Engineer: How does the starting design, a 75-residue minibinder, sit on the HSP18 transcriptional regulator from Actinomycetes?

Target: MAKTDPEDLEQRRREAEELLLAKYGGGRSWLDPVRVMHAVRAAADHYGPGDGEQVEVPAADVLAALTQLDEARAALDTLERDLTRAARRRGASWQQIADHLGLASRSSAESRAVRLERDAATYRGDRYPEKQRAARARDRSGDAWCRANEARLRAATRSLARLGDRWEQLARTASAEQLGTWHRDLDGPALAARLRSLRLVLGSDGAELPGGDAAAARDEVLALLDELIAARHGGKDVSTGQ

Starting binder: SRALIRYLADNPGSPFGQWYLQNVAPDFIEDYVEEKKKNPELRARASKMNLKERIAYMLLRMFFGPEQADAEADA

Modelled complex:
Amino acid sequence: MAKTDPEDLEQRRREAEELLLAKYGGGRSWLDPVRVMHAVRAAADHYGPGDGEQVEVPAADVLAALTQLDEARAALDTLERDLTRAARRRGASWQQIADHLGLASRSSAESRAVRLERDAATYRGDRYPEKQRAARARDRSGDAWCRANEARLRAATRSLARLGDRWEQLARTASAEQLGTWHRDLDGPALAARLRSLRLVLGSDGAELPGGDAAAARDEVLALLDELIAARHGGKDVSTGQ
Amino acid sequence: SRALIRYLADNPGSPFGQWYLQNVAPDFIEDYVEEKKKNPELRARASKMNLKERIAYMLLRMFFGPEQADAEADA
């Protein structure tokens, strides 16, 4: 059995991260280890061996996702440390922390905190801290906007559903029955997520619209999605290079 | 990656196609649409594409960048 070369291990890790960025990163230049592991697992659940699909999630993708586990565990430990510090700064007792962590005693919570402080010294999870914080802030702002505008998102989704599959390209992506279910059952953030996925279909680029109210329904959804983009970026105009 | 791109372009309404476009790609779709607003050549290229071609081209840009996507669209 050949002895593992540390440079070979690092090369394999870099290759795994490149694969994950390319296939599951959604165009990002950085990895969120938990998000990317979820993406690979979800893809594997939808693309199982023996489905008869031309494309299967290869074992290499799943193995690449496994390379993210140690970083994800370390990131959770760092988050726990930070939350414990924040609780202490706000006056929480060690007994309260122990109770909320399900630990038997205050001394167990104190010992765990000491271990987390020690282990954080070896953590590499700050490799992308600004990008991760920015992404989370955009998601919070977007979700708040979606909740405040739920009625508008619901009405716009209903307008698409009322087209009744007359818009063939839209129907191939989301049927009128699905759109009807979405507008009745989903909240603002979930509706926005569905509508964001339709953006390429709803664009005016070369698509033939059915007559009637389809152009108005399209324009209403696209306008809402433009407002969502602005809300996600705090109202800043990213097109000006800010 | 090209087999995945072909699947998604052919099957955007499938459970996996919808899931992928909703959960993996939405930030890139947003960036791509914003770039189209600023770039007349990109708009002109996209205006000649049907739905399958638009999805494939956008995903080629996401996976391989604009130069490779343009080269494959021209072929």
């Amino acid at each position: 059995m050949a002895k593992t070369d540390p440079e070979d291990l690092e090369q394999r890790r870099r290759e795994a991260e490149e694969l994950l960025l390319a296939k599951y990163g959604g165009g990002r230049s950085w990895l969120d280890p938990v998000r990317v592991m979820h993406a690979v697992r979800a893809a594997a659940d939808h693309y199982g061996p023996g489905d008869g699909e031309q494309v299967e999630v290869p074992a290499a993708d799943v193995l690449a996702a496994l390379t993210q586990l140690d970083e994800a565990r370390a990131a959770l430990d760092t988050l726990e440390r930070d939350l414990t510090r924040a609780a202490r700064r706000r006056g929480a007792s060690w007994q309260q922390i122990a109770d909320h962590l399900g630990l038997a005693s205050r001394s167990s919570a104190e010992s765990r905190a000491v271990r987390l402080e020690r282990d954080a010294a070896t953590y590499r999870g700050d490799r992308y801290p600004e990008k991760q914080r920015a992404a989370r802030a955009r998601d919070r702002s977007g979700d708040a906007w979606c909740r405040a505008n739920e009625a508008r998102l619901r009405a716009a989704t209903r307008s698409l559903a009322r087209l009744g599959d007359r818009w063939e390209q839209l129907a191939r992506t989301a049927s009128a029955e699905q759109l009807g279910t979405w507008h009745r059952d989903l909240d603002g953030p979930a509706l926005a997520a569905r509508l964001r996925s339709l953006r390429l279909v709803l664009g005016s680029d070369g698509a033939e619209l059915p007559g009637g109210d389809a152009a108005a329904a399209r324009d209403e959804v696209l306008a809402l999605l433009d407002e969502l983009i602005a809300a996600r970026h705090g109202g800043k105009d990213v097109s000006t290079g800010q | 990656s090209r087999a995945l791109i072909r699947y998604l372009a052919d099957n955007p309404g499938s459970p996996f196609g919808q899931w992928y476009l909703q959960n993996v790609a939405p930030d890139f779709i947003e960036d791509y649409v914003e770039e189209k607003k600023k770039n007349p050549e990109l708009r002109a290229r996209a205006s000649k594409m049907n739905l399958k071609e638009r999805i494939a081209y956008m995903l080629l840009r996401m996976f391989f960048g604009p130069e490779q996507a343009d080269a494959e669209a021209d072929a």

Analyst: Mainly through its second and fourth helices. Binder Phe16 and Trp19 cover the target's Ala39, Ala42, Ala43 and His46, while binder Tyr32 and Met58 meet target Leu200. Binder Asp27 and Glu30 form salt bridges with target arginines, including Arg196 and Arg232. Every structure and outcome here is a computed prediction, with no laboratory measurement behind it. Each round mutates the binder and is compared with the template, the best design so far.

Engineer: Do Y20H and A46L confer improved recognition of the target?

Analyst: No, predicted recognition worsens sharply. Binder Tyr20 hydrogen-bonds to the backbone of target Lys23, which the shorter histidine may not reach. Binder Ala46 has no stable contact to lose. The variant cannot be placed reliably, and either mutation could be responsible.

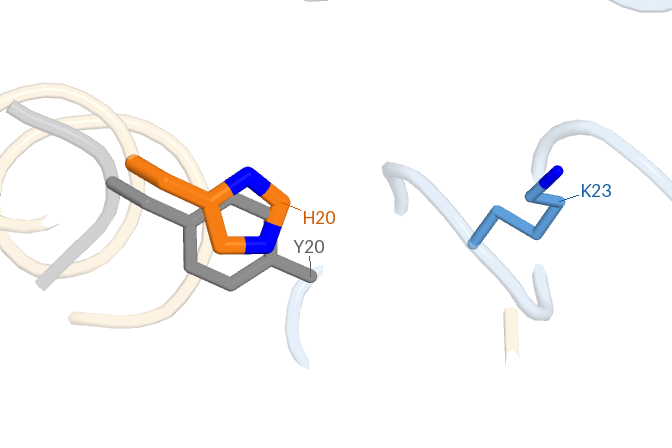
Y20H overlaid on the template's pose near target Lys23, with the old side chain gray, the new one orange and target residues blue. Throughout, dashed lines are the polar contacts of just the one model drawn; some don't hold up in repeat predictions, and the text doesn't count them.

Engineer: Explain what V24Q with A46V does to binding.

Analyst: It impairs predicted binding. Binder Val24 rests against target Tyr24, whereas the longer, polar glutamine lies against target Arg35 and Ala39. Binder position 46 stays out of contact. Binder Phe16 gains target Ala42, but binder Tyr20 loses its hydrogen bond and binder Asp27 its bridge to target Arg196.

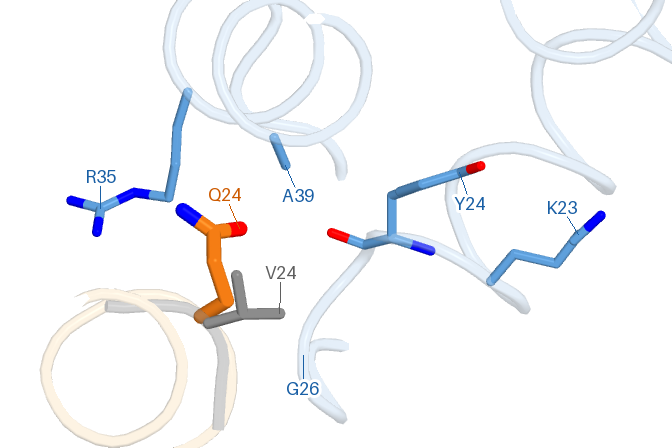
V24Q with target Tyr24, Arg35 and Ala39.

Engineer: Is binding preserved in the G13L, M58V variant?

Analyst: No, it's predicted to fall steeply, with no dependable pose. Binder Gly13, in a loop, makes a backbone hydrogen bond with target Arg172, and leucine may not allow the same turn. Valine may also fall short of target Leu200, which binder Met58 reaches.

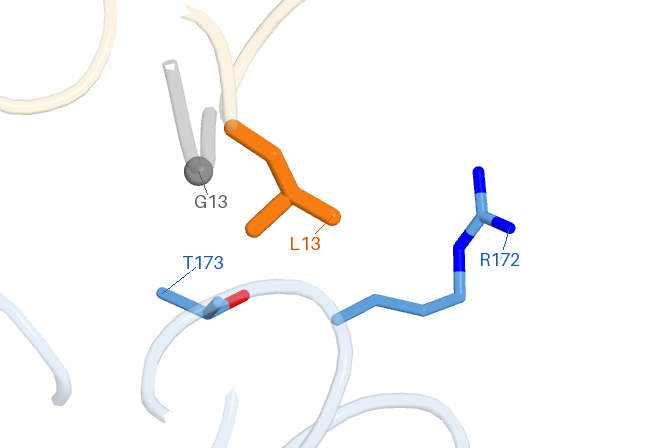
G13L beside target Arg172 and Thr173.

Engineer: Do Q18K and E30D weaken binding?

Analyst: Yes, severely in the prediction, which settles on no clear arrangement. Binder Gln18 hydrogen-bonds to target Gln178 and the Thr173 backbone, and lysine cannot accept hydrogen bonds as an amide does. Binder Glu30 bridges to target Arg196 and Arg232; aspartate keeps the charge with less reach. This round cannot separate the effects.

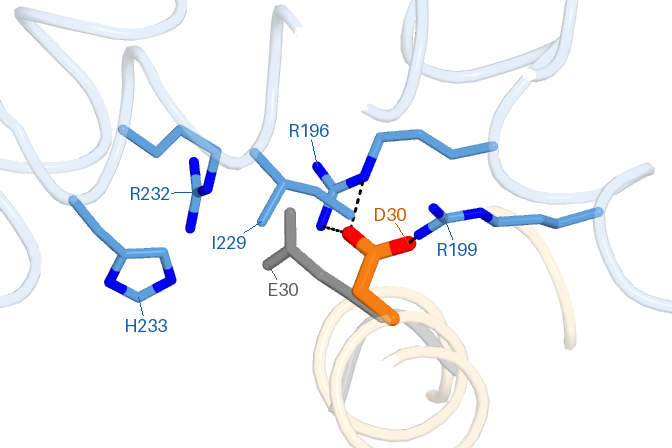
E30D among target Arg196, Arg199, Ile229 and Arg232.

Engineer: Is D10A with V24I a neutral change?

Analyst: No, it's predicted to be beneficial, and becomes the template. Binder Ile24 keeps valine's contact with target Tyr24 and adds target Ala39, plausibly filling a hydrophobic space better. Binder position 10 only grazes target Arg172, before and after. Binder Glu34 gains a bridge to target Arg199, while binder Glu30 loses target Arg232. The credit belongs to the pair.

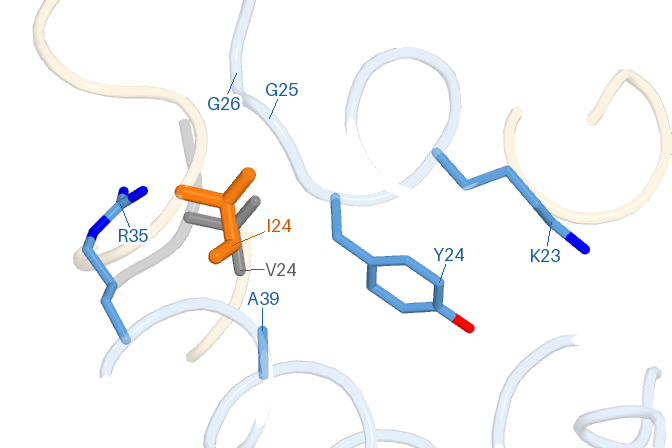
V24I with target Tyr24 and Ala39.

Engineer: Do I29L and M62Q improve recognition?

Analyst: No, modelled recognition is far poorer. Binder residue 29 meets target Leu200 either way. Binder Met62 lies against target Gly26, but the polar glutamine only brushes that region, perhaps costing useful packing. Binder Glu34 loses target Arg199, and gains elsewhere, including binder Glu30's restored bridge to target Arg232, apparently don't compensate.

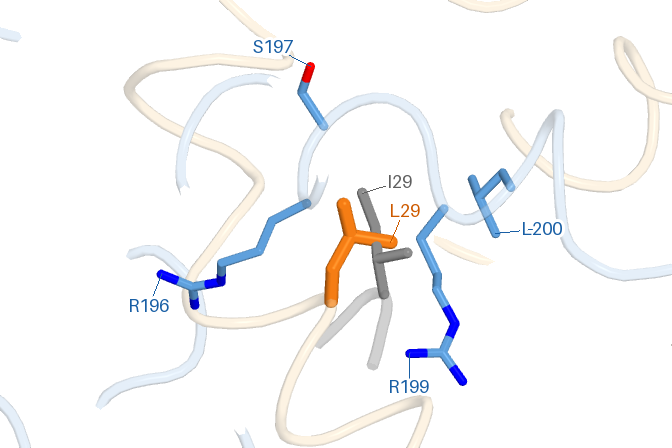
I29L near target Arg196, Arg199 and Leu200.

Engineer: What does Q22M do to binding?

Analyst: It impairs it in the model. Binder Gln22 hydrogen-bonds to target Arg194 and leans on target Ser197. Methionine touches target Ala193 and Arg194 but makes no hydrogen bond, and binder Glu34's bridge to target Arg199 also goes. As this mutation comes alone, it suggests the amide matters.

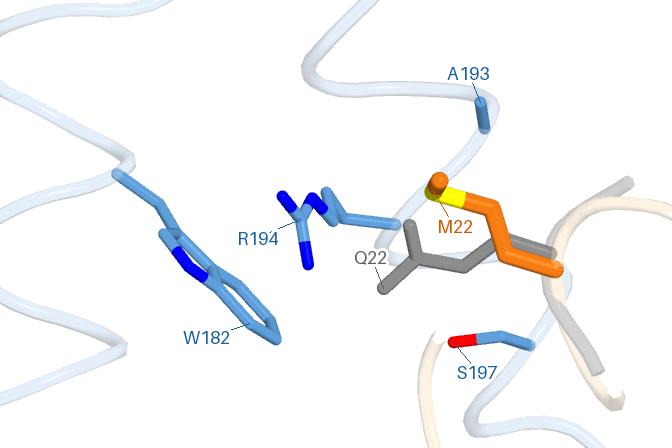
Q22M with target Ala193, Arg194 and Ser197.

Engineer: Is binding preserved with E30D alone?

Analyst: Preserved and improved, by prediction, so it joins the template. Like the glutamate, binder Asp30 bridges to target Arg196 and touches target Ile229, but it also bridges to target Arg199. The shorter acid seems better placed between these arginines. That points to Q18K as the likely problem in the earlier pairing, although the template has changed since.

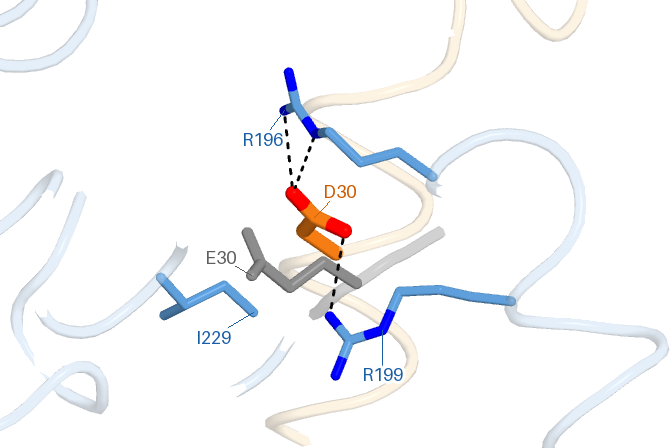
E30D with target Arg196, Arg199 and Ile229.

Engineer: Do I29M and L51A weaken binding?

Analyst: Yes, predicted binding drops heavily, and the binder's placement becomes uncertain. Binder Leu51 nestles against target Gln169 and Val201, and alanine removes most of that hydrophobic bulk. Binder Ile29 only skims the target in this template, but methionine there could still disturb the binder's own packing.

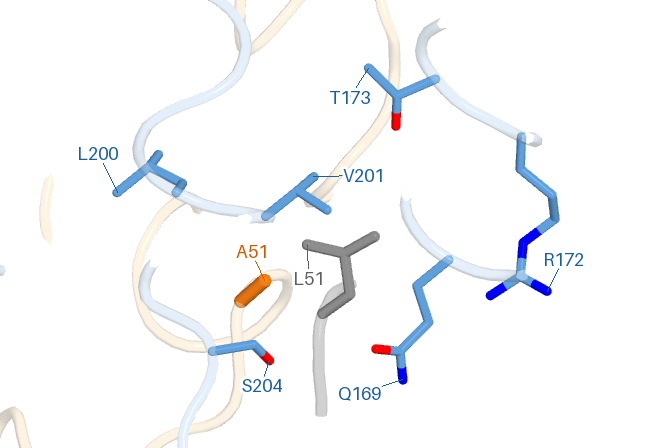
L51A near target Gln169, Arg172 and Val201.

Engineer: Is L51F with F63M neutral?

Analyst: No, the model finds it beneficial, and both carry forward. Binder Phe51 keeps target Gln169 and Val201 and adds target Arg172; a flat ring suits lying along an arginine. Binder Met63 retains phenylalanine's contact with target Ala22 but gives up target Lys23. The ring is a tempting explanation, though neither mutation is isolated.

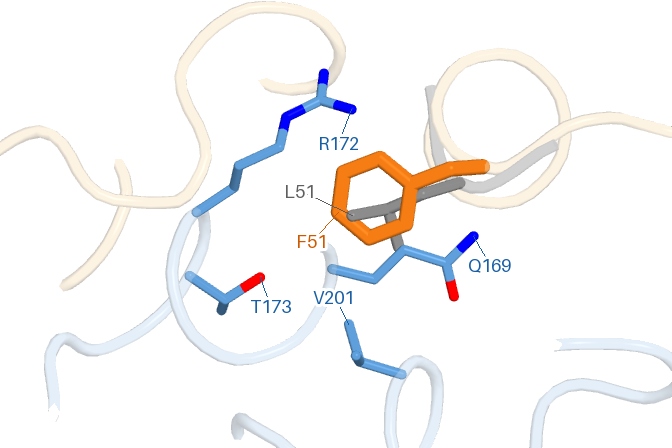
L51F with target Gln169, Arg172 and Val201.

Engineer: Do Q22H and F51Y confer better recognition?

Analyst: No, computed recognition is much worse, with no trustworthy pose. Histidine may not reproduce binder Gln22's hydrogen bond to target Arg194. Tyrosine adds a hydroxyl to binder Phe51's ring, which might be crowded or left unpaired near target Val201.

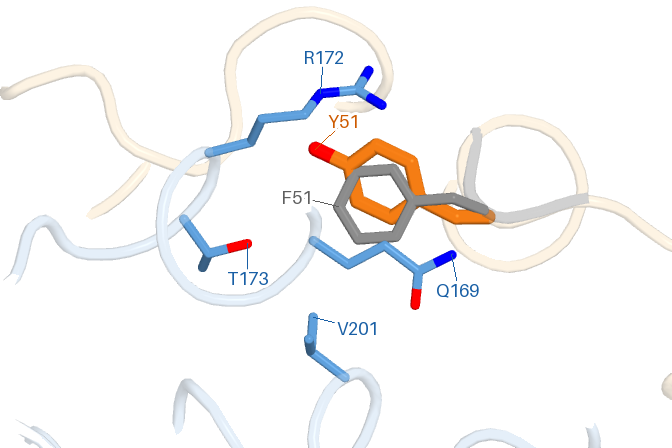
F51Y overlaid on the template's pose, with target Gln169, Arg172 and Val201.

Engineer: Explain what Y20F with Q22E does.

Analyst: It greatly impairs predicted binding, and the binder shifts. Lacking the hydroxyl, binder Phe20 loses tyrosine's hydrogen bond and packing with target Lys23. Binder Glu22 turns glutamine's hydrogen bond with target Arg194 into a salt bridge, but loses target Ser197. Binder Leu4, Tyr7 and Trp19 also shed contacts, while binder Ile55 gains target Leu200. An attractive charge pair doesn't guarantee a better interface.

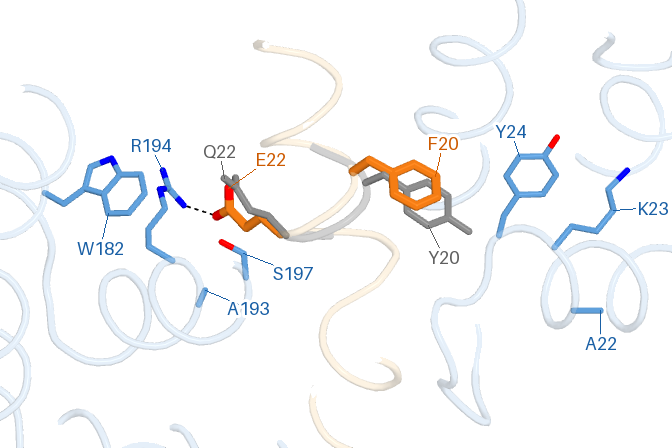
Q22E and Y20F with target Lys23, Arg194 and Ser197.

Engineer: Is binding preserved with Q22R and I29V?

Analyst: No, it's predicted to be strongly reduced. Binder Arg22 touches target Ala193 and Arg194, but replaces the hydrogen bond with positive charge beside target Arg194, which probably repels it. Binder position 29 stays marginal to the interface, though valine may contribute to the loss.

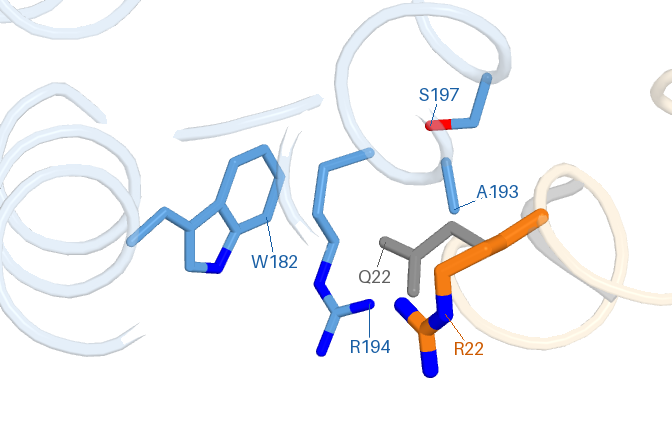
Q22R with target Ala193, Arg194 and Ser197.

Engineer: Does M63L weaken binding?

Analyst: Yes, in the model it does. Binder Met63 sits against target Ala22, while leucine makes only glancing contact there. Binder Leu4 also loses target Lys23, and binder Glu34 loses target Ile229. Phenylalanine reaches that alanine too, so leucine's shorter reach may be the trouble.

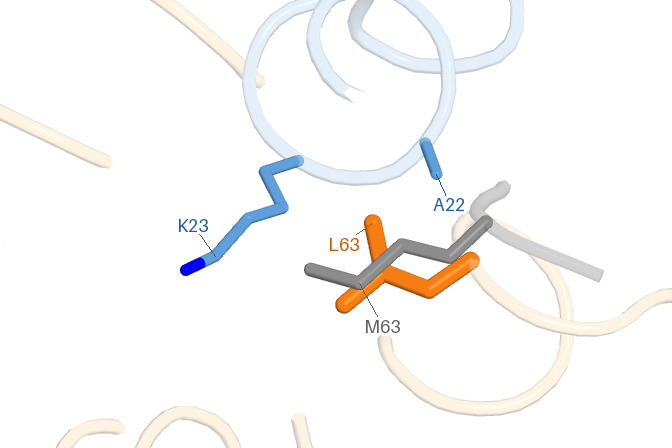
M63L beside target Ala22 and Lys23.

Engineer: Is D30A a neutral change?

Analyst: No, it's predicted to be highly detrimental, leaving no convincing pose. Alanine removes the carboxylate with which binder Asp30 bridges to target Arg196 and Arg199, along with some of the bulk facing target Ile229. This lone mutation suggests the acid anchors the interface.

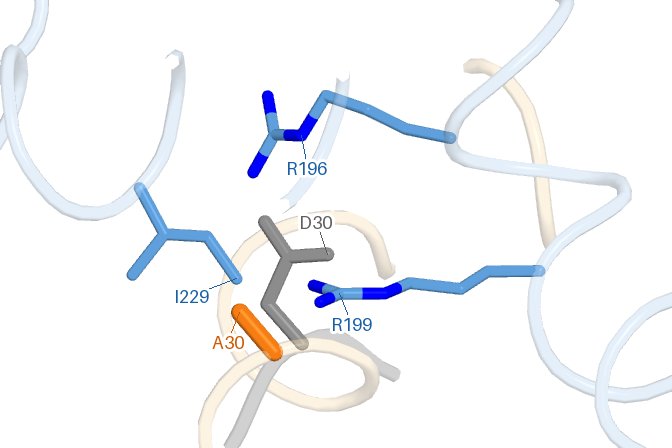
D30A overlaid on the template's pose, with target Arg196, Arg199 and Ile229.

Engineer: Do F51Q and I55Y improve recognition?

Analyst: No, predicted recognition worsens greatly, and the binder moves. Binder Gln51 abandons phenylalanine's site on target Gln169, Arg172 and Val201, ending up faintly touching target Asp226. Binder residue 55 goes from grazing target Leu200 to resting on target Arg199. Lost hydrophobic contact, added bulk or both may drive the shift.

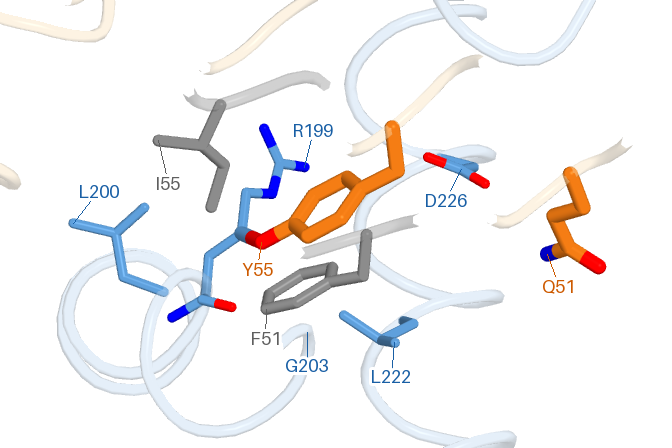
F51Q and I55Y, with the old binder overlaid on the new pose, near target Arg199, Leu200 and Asp226.

Engineer: What do Y7L and D30F do to binding?

Analyst: They badly impair it in the prediction, and no reliable pose emerges. Phenylalanine puts an uncharged ring where binder Asp30 pairs with target Arg196 and Arg199, consistent with the alanine result. Leucine may also weaken binder Tyr7's contact with target Val55.

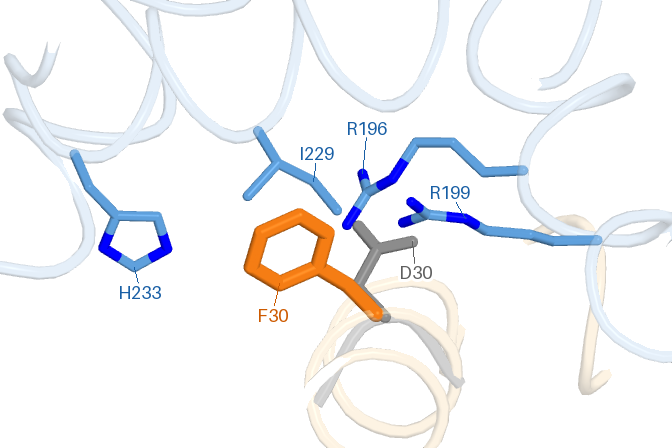
D30F overlaid on the template's pose, with target Arg196, Arg199 and Ile229.

Engineer: Is binding preserved with S1M and I24T?

Analyst: No, predicted binding is reduced. Binder Met1 settles against target Ala22 and Lys23, which serine only brushes, and binder Thr24 keeps isoleucine's contact with target Tyr24. The contacts don't explain the decline, though threonine's smaller, more polar side chain is a possible cause.

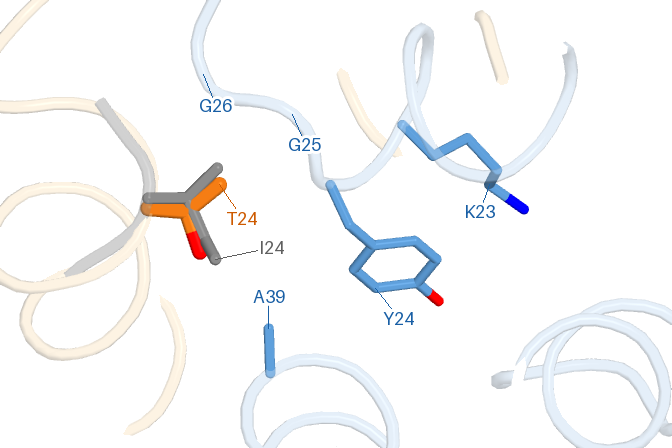
I24T near target Tyr24 and Ala39.

Engineer: Which design comes out best overall?

Analyst: The one carrying D10A, V24I, E30D, L51F and F63M. It is predicted to bind far better than the start, with a confidently modelled interface.

Final binder: SRALIRYLAANPGSPFGQWYLQNIAPDFIDDYVEEKKKNPELRARASKMNFKERIAYMLLRMMFGPEQADAEADA

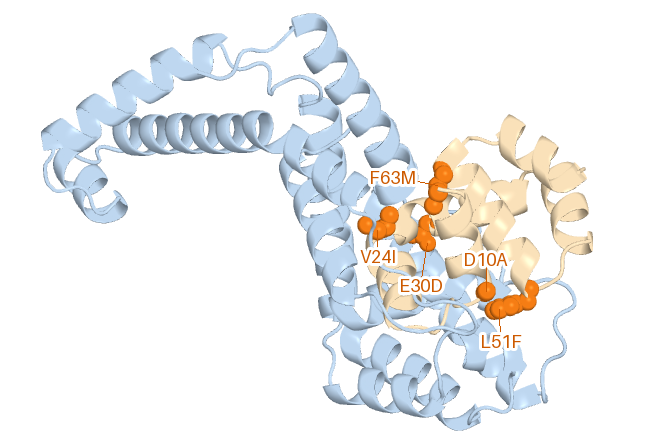
The whole final complex, with the target pale blue, the binder pale orange and side chains that differ from the start as orange spheres.

Engineer: So what does this target want from a binder?

Analyst: The predictions favor an acid at binder position 30, aspartate over glutamate, facing target Arg196 and Arg199. They favor glutamine at binder 22 for target Arg194, and methionine over leucine at binder 63 for target Ala22. Those preferences rest on single mutations.

Paired mutations suggest, less firmly, binder Ile24 against target Tyr24 and binder Phe51 against target Gln169, Arg172 and Val201. They also support keeping the hydrogen bonds of binder Gly13, Gln18 and Tyr20, and the packing of binder Met58 and Met62. Binder Phe16, Trp19, Asp27 and Tyr32 carry contacts from start to finish but are never varied.

The predictions argue against removing the charge at binder 30, placing positive charge beside target Arg194, and putting smaller or more polar side chains at binder 24 and 51.